Biochemist: The target is an SRPBCC domain-containing protein from a Gammaproteobacteria bacterium.

Target sequence: MSLHNHLELMPSVATRAVTVRVSRQFTGTIECVFDAWLDPVTAGSFLFATDAGEVVRTEIDARIGGRFSFVRRENGTEIRRAGEYLSIDRPHLLAFSLSDNTRKPTDDRVIIELASVGLGSLLVLTHEMGLERYADRHRVESEWRRRLGMLAFICPIPRGAHFSPVQRRSVTLV

Starting minibinder: MINLKGLRNMYQIFTKMNEEYGSLEKFSDKEFEEKLEEFVEKNPEYKEKYEKLKNAFSDLSEDEFMSMLAQYRGLL

Structure prediction before any mutation:
Amino acid sequence: MSLHNHLELMPSVATRAVTVRVSRQFTGTIECVFDAWLDPVTAGSFLFATDAGEVVRTEIDARIGGRFSFVRRENGTEIRRAGEYLSIDRPHLLAFSLSDNTRKPTDDRVIIELASVGLGSLLVLTHEMGLERYADRHRVESEWRRRLGMLAFICPIPRGAHFSPVQRRSVTLV
Amino acid sequence: MINLKGLRNMYQIFTKMNEEYGSLEKFSDKEFEEKLEEFVEKNPEYKEKYEKLKNAFSDLSEDEFMSMLAQYRGLL
């Protein structure tokens, strides 16, 4: 399957010359892993939360051209992350622009690609940003690895585990 | 939907344990239980997180809870 053919929403912009790429296998299905990015409660728990801060507001308009917004409260300060969905091809491809409340309107671009691997999935994330952001590349990589680590706990096991709490518990909004 | 605050507390505990003890997958279930209790006792900031984790899954029996934790340590 060629996942890159679905990314031609815009011409490539030369100012996004820095690329961070991380990958991770999940025991969960590609549907579970994909859907977690677009569910406001689930996405709020892993995507922009930090050890010191919780997401207190999530708005997601999950359509191409739709916008999203996450607000994290950390040490009395609110930090906003927002962007626009550029491609949504469930369950294989999600792409969006990303900015923060302290940045100019030039947005980073994030592309998520998913493929089944055995009973689980492989996620490849590509974060594109401007050359002026080169010094940030290791911090951005580390942040994504942490976020994907938490996501693995949300979508841990597709089926088969007798004592899996995901399969046996009621949904609780937090 | 799953108890996300409980899972976040678990992830934070396991990540710190992994830094301290190395891969948690190496432990048998009994060894893991012992290491978890040791870690929580010597790290007061994580004792509170552990109590919140237990409360988040209070519908599980003790054995079911520990079995769940043992399964999750392999996801790190």
């Amino acid at each position: 399957m060629s996942l890159h053919n679905h990314l031609e929403l815009m011409p490539s912009v030369a100012t996004r010359a820095v690329t961070v790429r991380v990958s991770r296998q999940f025991t969960g299905t590609i549907e579970c892993v994909f859907d977690a990015w677009l569910d406001p409660v689930t996405a709020g728990s892993f995507l922009f939360a930090t050890d010191a801060g919780e997401v207190v507001r999530t708005e997601i308009d999950a359509r191409i051209g739709g916008r999203f917004s996450f607000v994290r409260r950390e040490n009395g300060t609110e930090i906003r992350r927002a962007g626009e969905y550029l491609s949504i091809d469930r369950p294989h491809l999600l792409a969006f622009s990303l900015s923060d409340n302290t940045r100019k309107p030039t947005d980073d671009r994030v592309i998520i690609e998913l493929a089944s691997v055995g009973l689980g999935s492989l996620l490849v994330l590509t974060h594109e940003m401007g050359l002026e952001r080169y010094a940030d590349r290791h911090r951005v990589e580390s942040e994504w690895r942490r976020r994907l680590g938490m996501l693995a706990f949300i979508c841990p096991i597709p089926r088969g585990a007798h004592f899996s709490p995901v399969q046996r518990r009621s949904v609780t909004l937090v | 939907m799953i108890n996300l605050k409980g899972l976040r507390n678990m992830y934070q505990i396991f990540t710190k344990m992994n830094e301290e003890y190395g891969s948690l997958e190496k432990f048998s279930d009994k060894e893991f239980e012992e290491k978890l209790e040791e870690f929580v006792e010597k790290n007061p900031e994580y004792k509170e997180k552990y109590e919140k984790l237990k409360n988040a899954f209070s519908d599980l029996s003790e054995d079911e809870f520990m079995s769940m934790l043992a399964q999750y340590r392999g996801l790190l």

Structural biologist: All the structures and binding outcomes here are predicted from modelled complexes, not measured.

Biochemist: What does Tyr11Met + Glu64Asp + Tyr72Gln do to the binder?

Structural biologist: It ranks far below the start and cannot be placed confidently on the target. Tyr11, in the binder's first helix, lay against target Gly149, Met150 and Phe153. Tyr72, in its fourth, met Phe153 and Pro156, while Glu64 only grazed Phe163. Removing both rings plausibly strips cover from a hydrophobic patch.

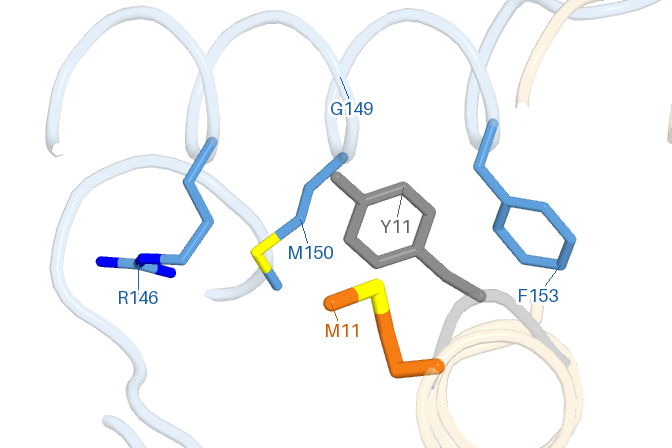
Tyr11Met beside target Gly149, Met150 and Phe153, with the old side chain gray, the new one orange and target residues blue. Only one of the repeated predictions is pictured each time, with dashes for its possible hydrogen bonds; only those that persist from model to model count as bonds in the text.

Biochemist: And Phe57Leu + Glu64Asp?

Structural biologist: That scores below the start, with an uncertain pose. Phe57, in the third helix, had no stable contact with the target, and Glu64 was marginal, so the contacts don't explain the drop.

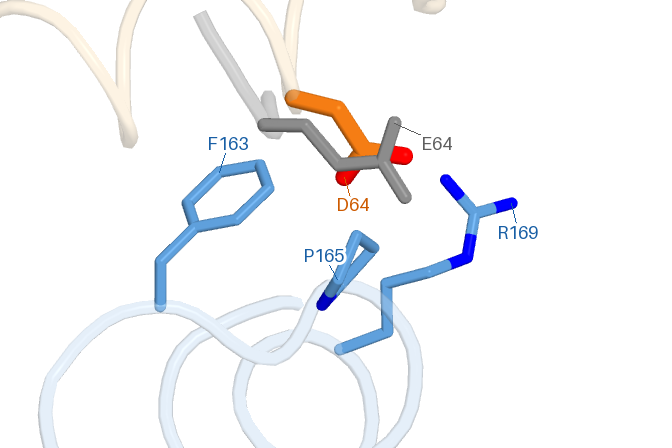
Glu64Asp near target Phe163, Pro165 and Arg169.

Biochemist: How about Leu7Ile + Glu64Arg + Tyr72Asn?

Structural biologist: The modelled interaction gets much weaker, and no reliable arrangement emerges. Leu7 only brushed target Met150, Phe153 and Ile154. Tyr72 had the firmest contacts of these residues, so swapping it for small, polar asparagine is my main suspect.

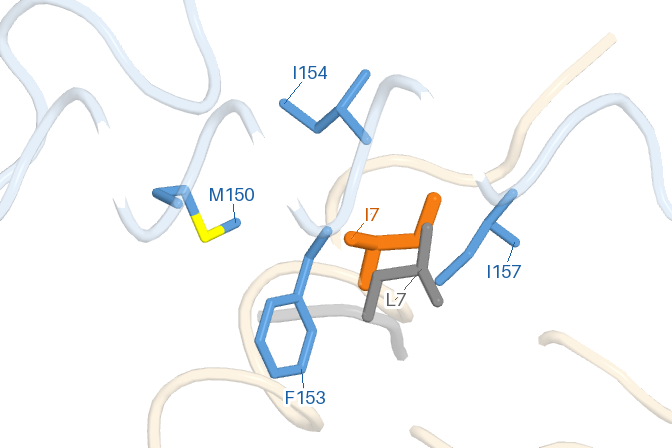
Leu7Ile near target Met150, Phe153 and Ile154.

Biochemist: What happens with Leu4Asp + Leu7Asn + Tyr72Arg?

Structural biologist: It is expected to hurt badly, and the binder's position is unresolved. Leu4, in the first helix, nestled against target Val41, Ser45 and Ile154. All three mutations put charged or polar groups by largely nonpolar surface, where shedding water probably brings little in return.

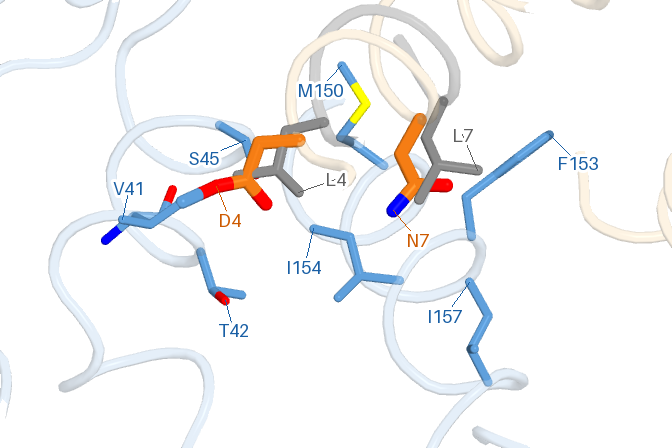
Leu4Asp and Leu7Asn near target Val41, Ser45, Phe153 and Ile154.

Biochemist: Where does Ala56Glu + Leu75Asp land?

Structural biologist: Far below the start, without a trustworthy pose. Ala56 had no lasting target contact. Leu75, ending the fourth helix, touched target Thr27, Phe153 and Pro156, and its backbone hydrogen-bonded to Arg24. Aspartate keeps that backbone but is a poor substitute for the greasy side chain.

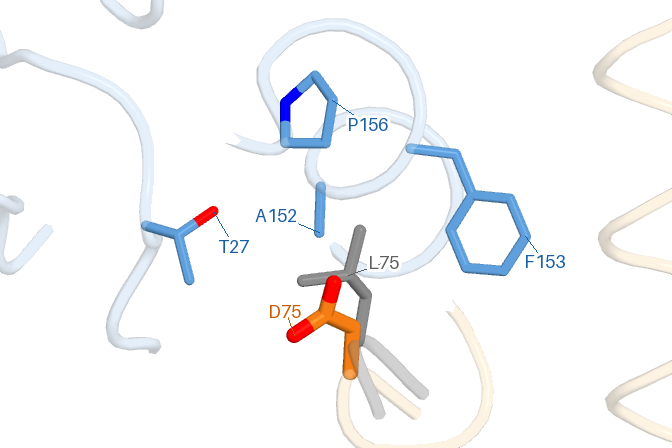
Leu75Asp, laid onto the earlier pose, near target Thr27, Phe153 and Pro156.

Biochemist: Take Leu60Met + Leu76Gln.

Structural biologist: It ranks much lower, and how it docks is unclear. Leu60, in a loop, had no regular partner on the target. The terminal Leu76 rested on target Phe153 and made a backbone hydrogen bond to Arg24. Glutamine's amide may suit that aromatic neighbour poorly.

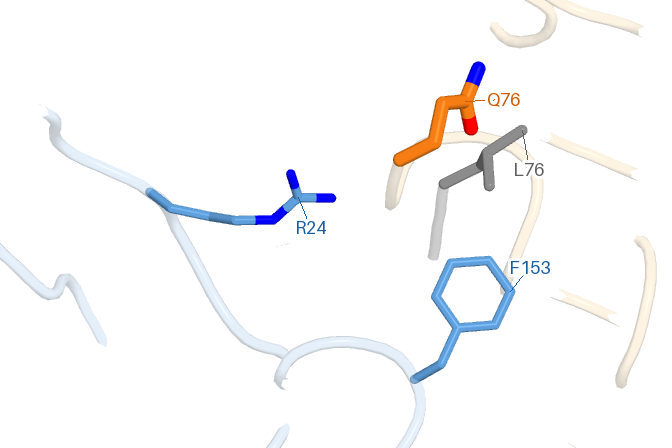
Leu76Gln beside target Arg24 and Phe153.

Biochemist: What about Leu4Ala + Asn18Arg?

Structural biologist: That scores far below the start, again with no dependable placement. Asn18 did not consistently reach the target. Alanine keeps position 4 nonpolar but is probably too short to fill the space by target Val41 and Ile154.

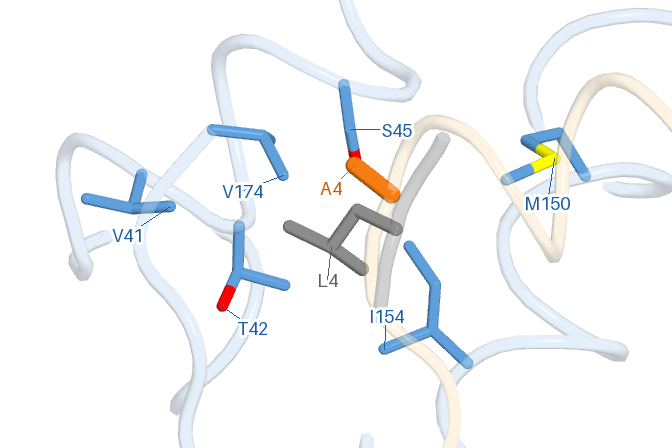
Leu4Ala, laid onto the earlier pose, near target Val41, Ser45 and Ile154.

Biochemist: And Tyr11Phe + Gly74Leu?

Structural biologist: The modelled interaction gets stronger, making this the running best. Phe11 keeps target Gly149, Met150 and Phe153 and adds Arg146. The pose shifts, and binder Gln12 loses its hydrogen bond to target Asp51. A ring without a hydroxyl may sit more comfortably over the helix at glycine. Position 74 has no steady target contact either way, but leucine could stabilize the binder's helix, so the credit is unsettled.

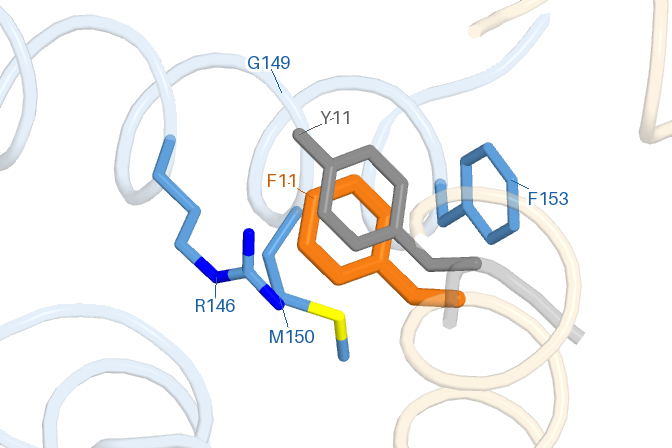
Tyr11Phe against target Arg146, Gly149, Met150 and Phe153.

Biochemist: Building on that, Phe11Trp + Tyr72Phe?

Structural biologist: It ranks far below the running best, and the pose becomes doubtful. Tryptophan may be too bulky where Phe11 fitted against the target helix. Tyr72, which here met target Phe153 and Phe163, loses its hydroxyl, and that could matter too.

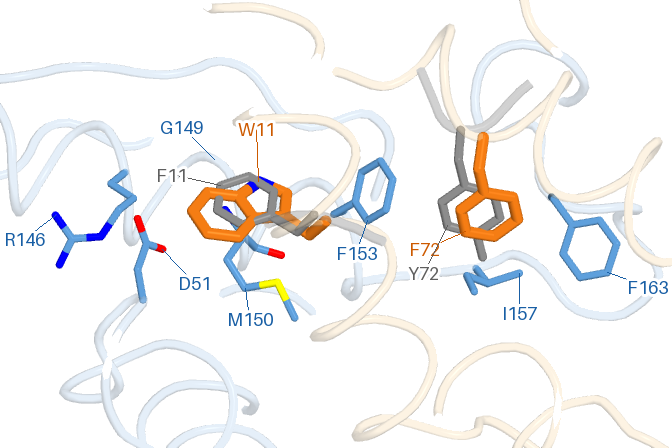
Phe11Trp and Tyr72Phe near target Gly149, Met150, Phe153 and Phe163.

Biochemist: What comes of Met1His + Ile2Lys + Gln12Met?

Structural biologist: It scores above the running best and replaces it. Unlike Met1, His1 engages the target, hydrogen-bonding to Asp39 and touching Val41. Lys2 gives up Ile2's faint contact with target Ile154. Met12 leans on target Asp51, which Gln12 only skimmed. As the pose adjusts, binder Arg8 moves its hydrogen bond from the backbone of target Thr50 to that of Ala49 and lies against both. Any of these could contribute.

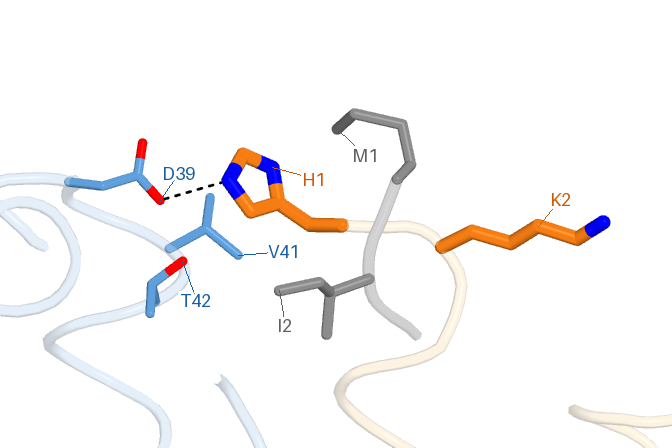
Met1His and Ile2Lys near target Asp39, Val41 and Thr42, with the old binder laid onto the new pose.

Biochemist: How does Asp29Phe + Glu64Asp + Ser67Leu fare?

Structural biologist: It is expected to hurt. The pose moves, but none of these positions, in the second and fourth helices, holds a target contact before or after, so the cause is unclear.

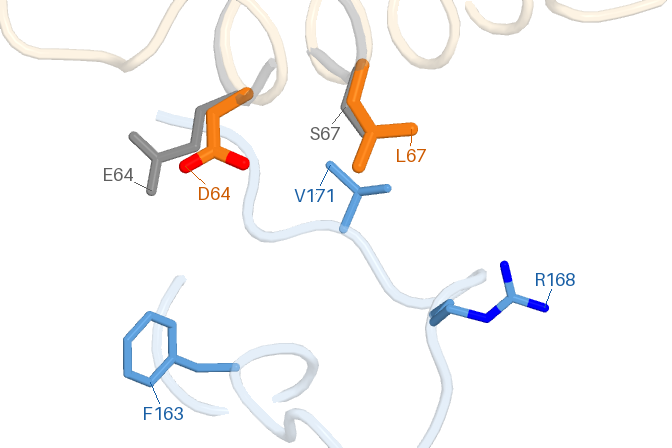
Glu64Asp and Ser67Leu near target Phe163, Arg168 and Val171.

Biochemist: And Gln71Ser + Leu75Asn?

Structural biologist: The modelled interaction gets far weaker. Asn75 retains the backbone bond to target Arg24 and the contact with Phe153, but loses Pro156. Neither residue at 71 engages the target steadily. In the shifted pose, binder Arg8 loses its bond to target Ala49, while binder Lys49 gains a salt bridge with target Asp51. I infer that position 75 needs its hydrophobic side chain as well as its backbone.

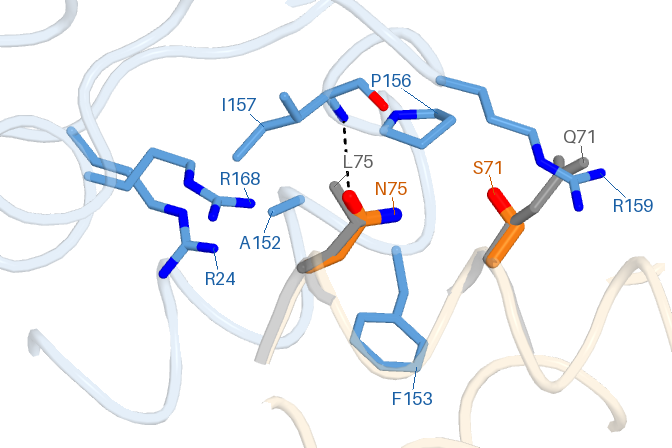
Leu75Asn and Gln71Ser near target Arg24, Phe153 and Pro156, with the old binder laid onto the new pose.

Biochemist: What about Phe14Val + Glu33Asp + Glu64Leu?

Structural biologist: That ranks much lower, with no convincing docked position. Of these, only Phe14, in the first helix, had a steady partner, target Phe153. Valine is smaller and less comfortable in helices, so it could spoil both that contact and its support.

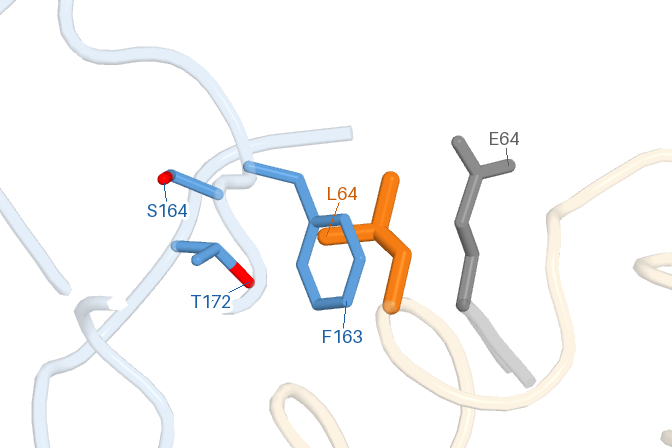
Glu64Leu, laid onto the earlier pose, near target Phe163, Ser164 and Thr172.

Biochemist: Consider Phe11Met + Leu76Glu.

Structural biologist: It scores far below the running best, and its placement is unreliable. Both original residues touched target Phe153. Flexible methionine lacks the flat ring, and glutamate brings charge to a nonpolar contact. Either might be responsible.

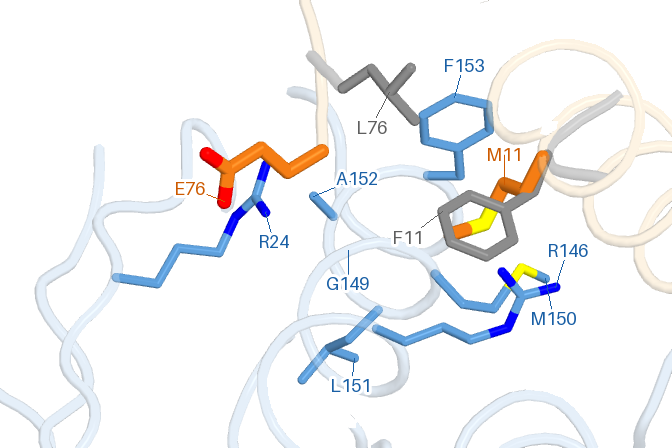
Phe11Met and Leu76Glu, laid onto the earlier pose, near target Arg24, Met150 and Phe153.

Biochemist: And Asn9Leu + Glu25Ser?

Structural biologist: This is expected to help, and it becomes the running best. The pose shifts, yet neither position has a steady target contact, old or new. Leucine suits the first helix better than asparagine, and serine may suit the loop at 25, but those are guesses.

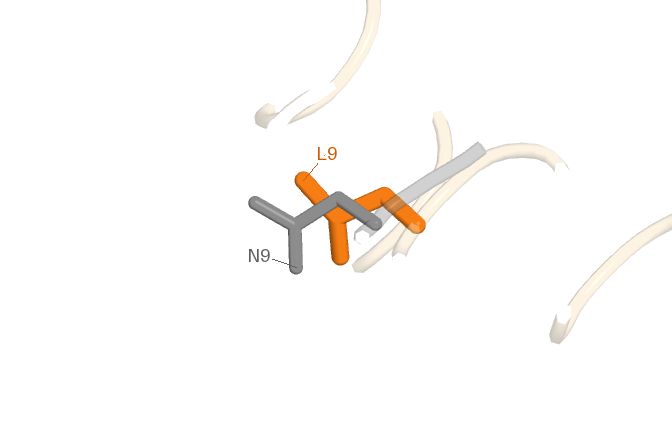
Asn9Leu, with no target residue close enough to be drawn.

Biochemist: What does Leu4Val + Met68Gln + Leu75Ile do?

Structural biologist: It ranks about level, so the running best stays. With the pose shifted, Val4 only grazes the target around Val41, and Gln68 loses Met68's contact with target Val174. Ile75 keeps target Arg24, Phe153 and Pro156 and adds Ala152, while binder Arg8 picks up target Ser45. Gains may offset losses, and branched hydrophobic residues seem tolerated at 4 and 75.

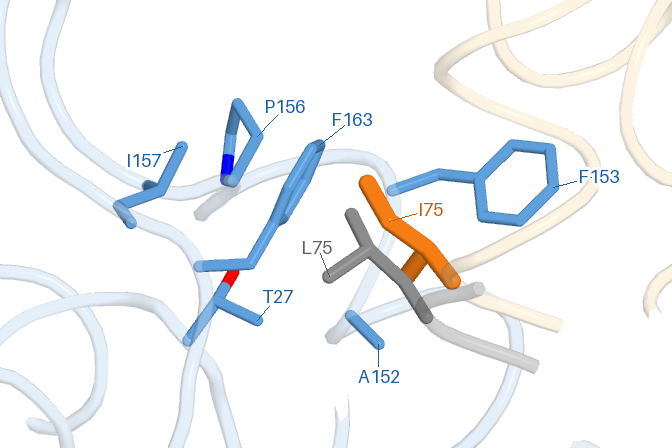
Leu75Ile near target Ala152, Phe153 and Pro156.

Biochemist: And Gly6Ala + Phe11Tyr?

Structural biologist: The modelled interaction gets much weaker. Tyr11 still covers target Gly149, Met150 and Phe153, but trades packing against Arg146 for a hydrogen bond to its backbone. Binder Leu60 also picks up target Val171. Burying the hydroxyl may cost more than the bond returns, which fits the earlier gain with phenylalanine. Position 6 stays out of steady contact, though Gly6Ala cannot be cleared.

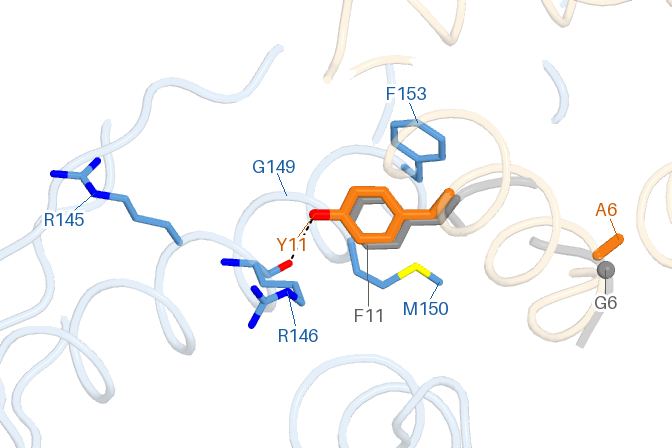
Phe11Tyr and Gly6Ala near target Arg146, Gly149, Met150 and Phe153.

Biochemist: Which design is best overall?

Structural biologist: The one carrying Met1His + Ile2Lys + Asn9Leu + Tyr11Phe + Gln12Met + Glu25Ser + Gly74Leu. It ranks far above the start, with a confidently predicted interface.

Final sequence: HKNLKGLRLMFMIFTKMNEEYGSLSKFSDKEFEEKLEEFVEKNPEYKEKYEKLKNAFSDLSEDEFMSMLAQYRLLL

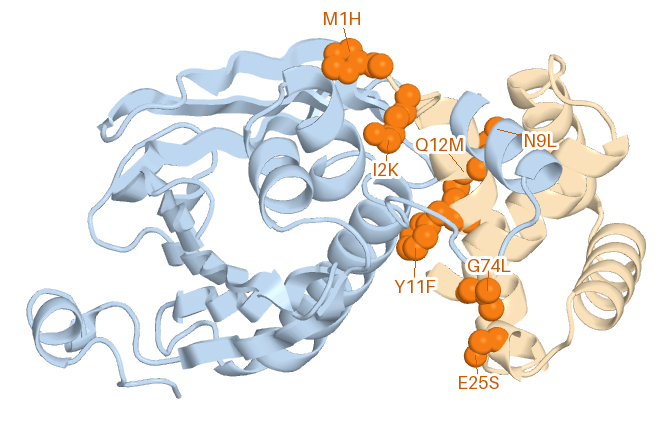
The final complex, with the target pale blue, the binder pale orange and side chains that differ from the start as orange spheres.

Biochemist: So what does this target want from a binder?

Structural biologist: The predictions favor hydrophobic cover around target Phe153, supplied by binder Met10, Phe11, Phe14, Tyr72, Leu75 and Leu76. Phenylalanine looks best at 11, lying along the target helix from Arg146 to Phe153. Leucine or isoleucine suits 75, reaching target Pro156, and the backbone at 75 and 76 bonds to target Arg24. Position 4 seems to need nonpolar bulk by target Val41 and Ile154.

Charge fits beside that patch: in the final model, binder Lys5 pairs with target Glu54, and binder Arg8 pairs with target Asp51 while bonding to the backbone of Ser45. Neither was varied.

Since mutations always came in groups, individual preferences remain inferences. Still, the predictions argue against polar or charged residues at 4, 75 and 76, alanine at 4, replacing Tyr72 or shrinking Phe14, and methionine, tryptophan or tyrosine at 11.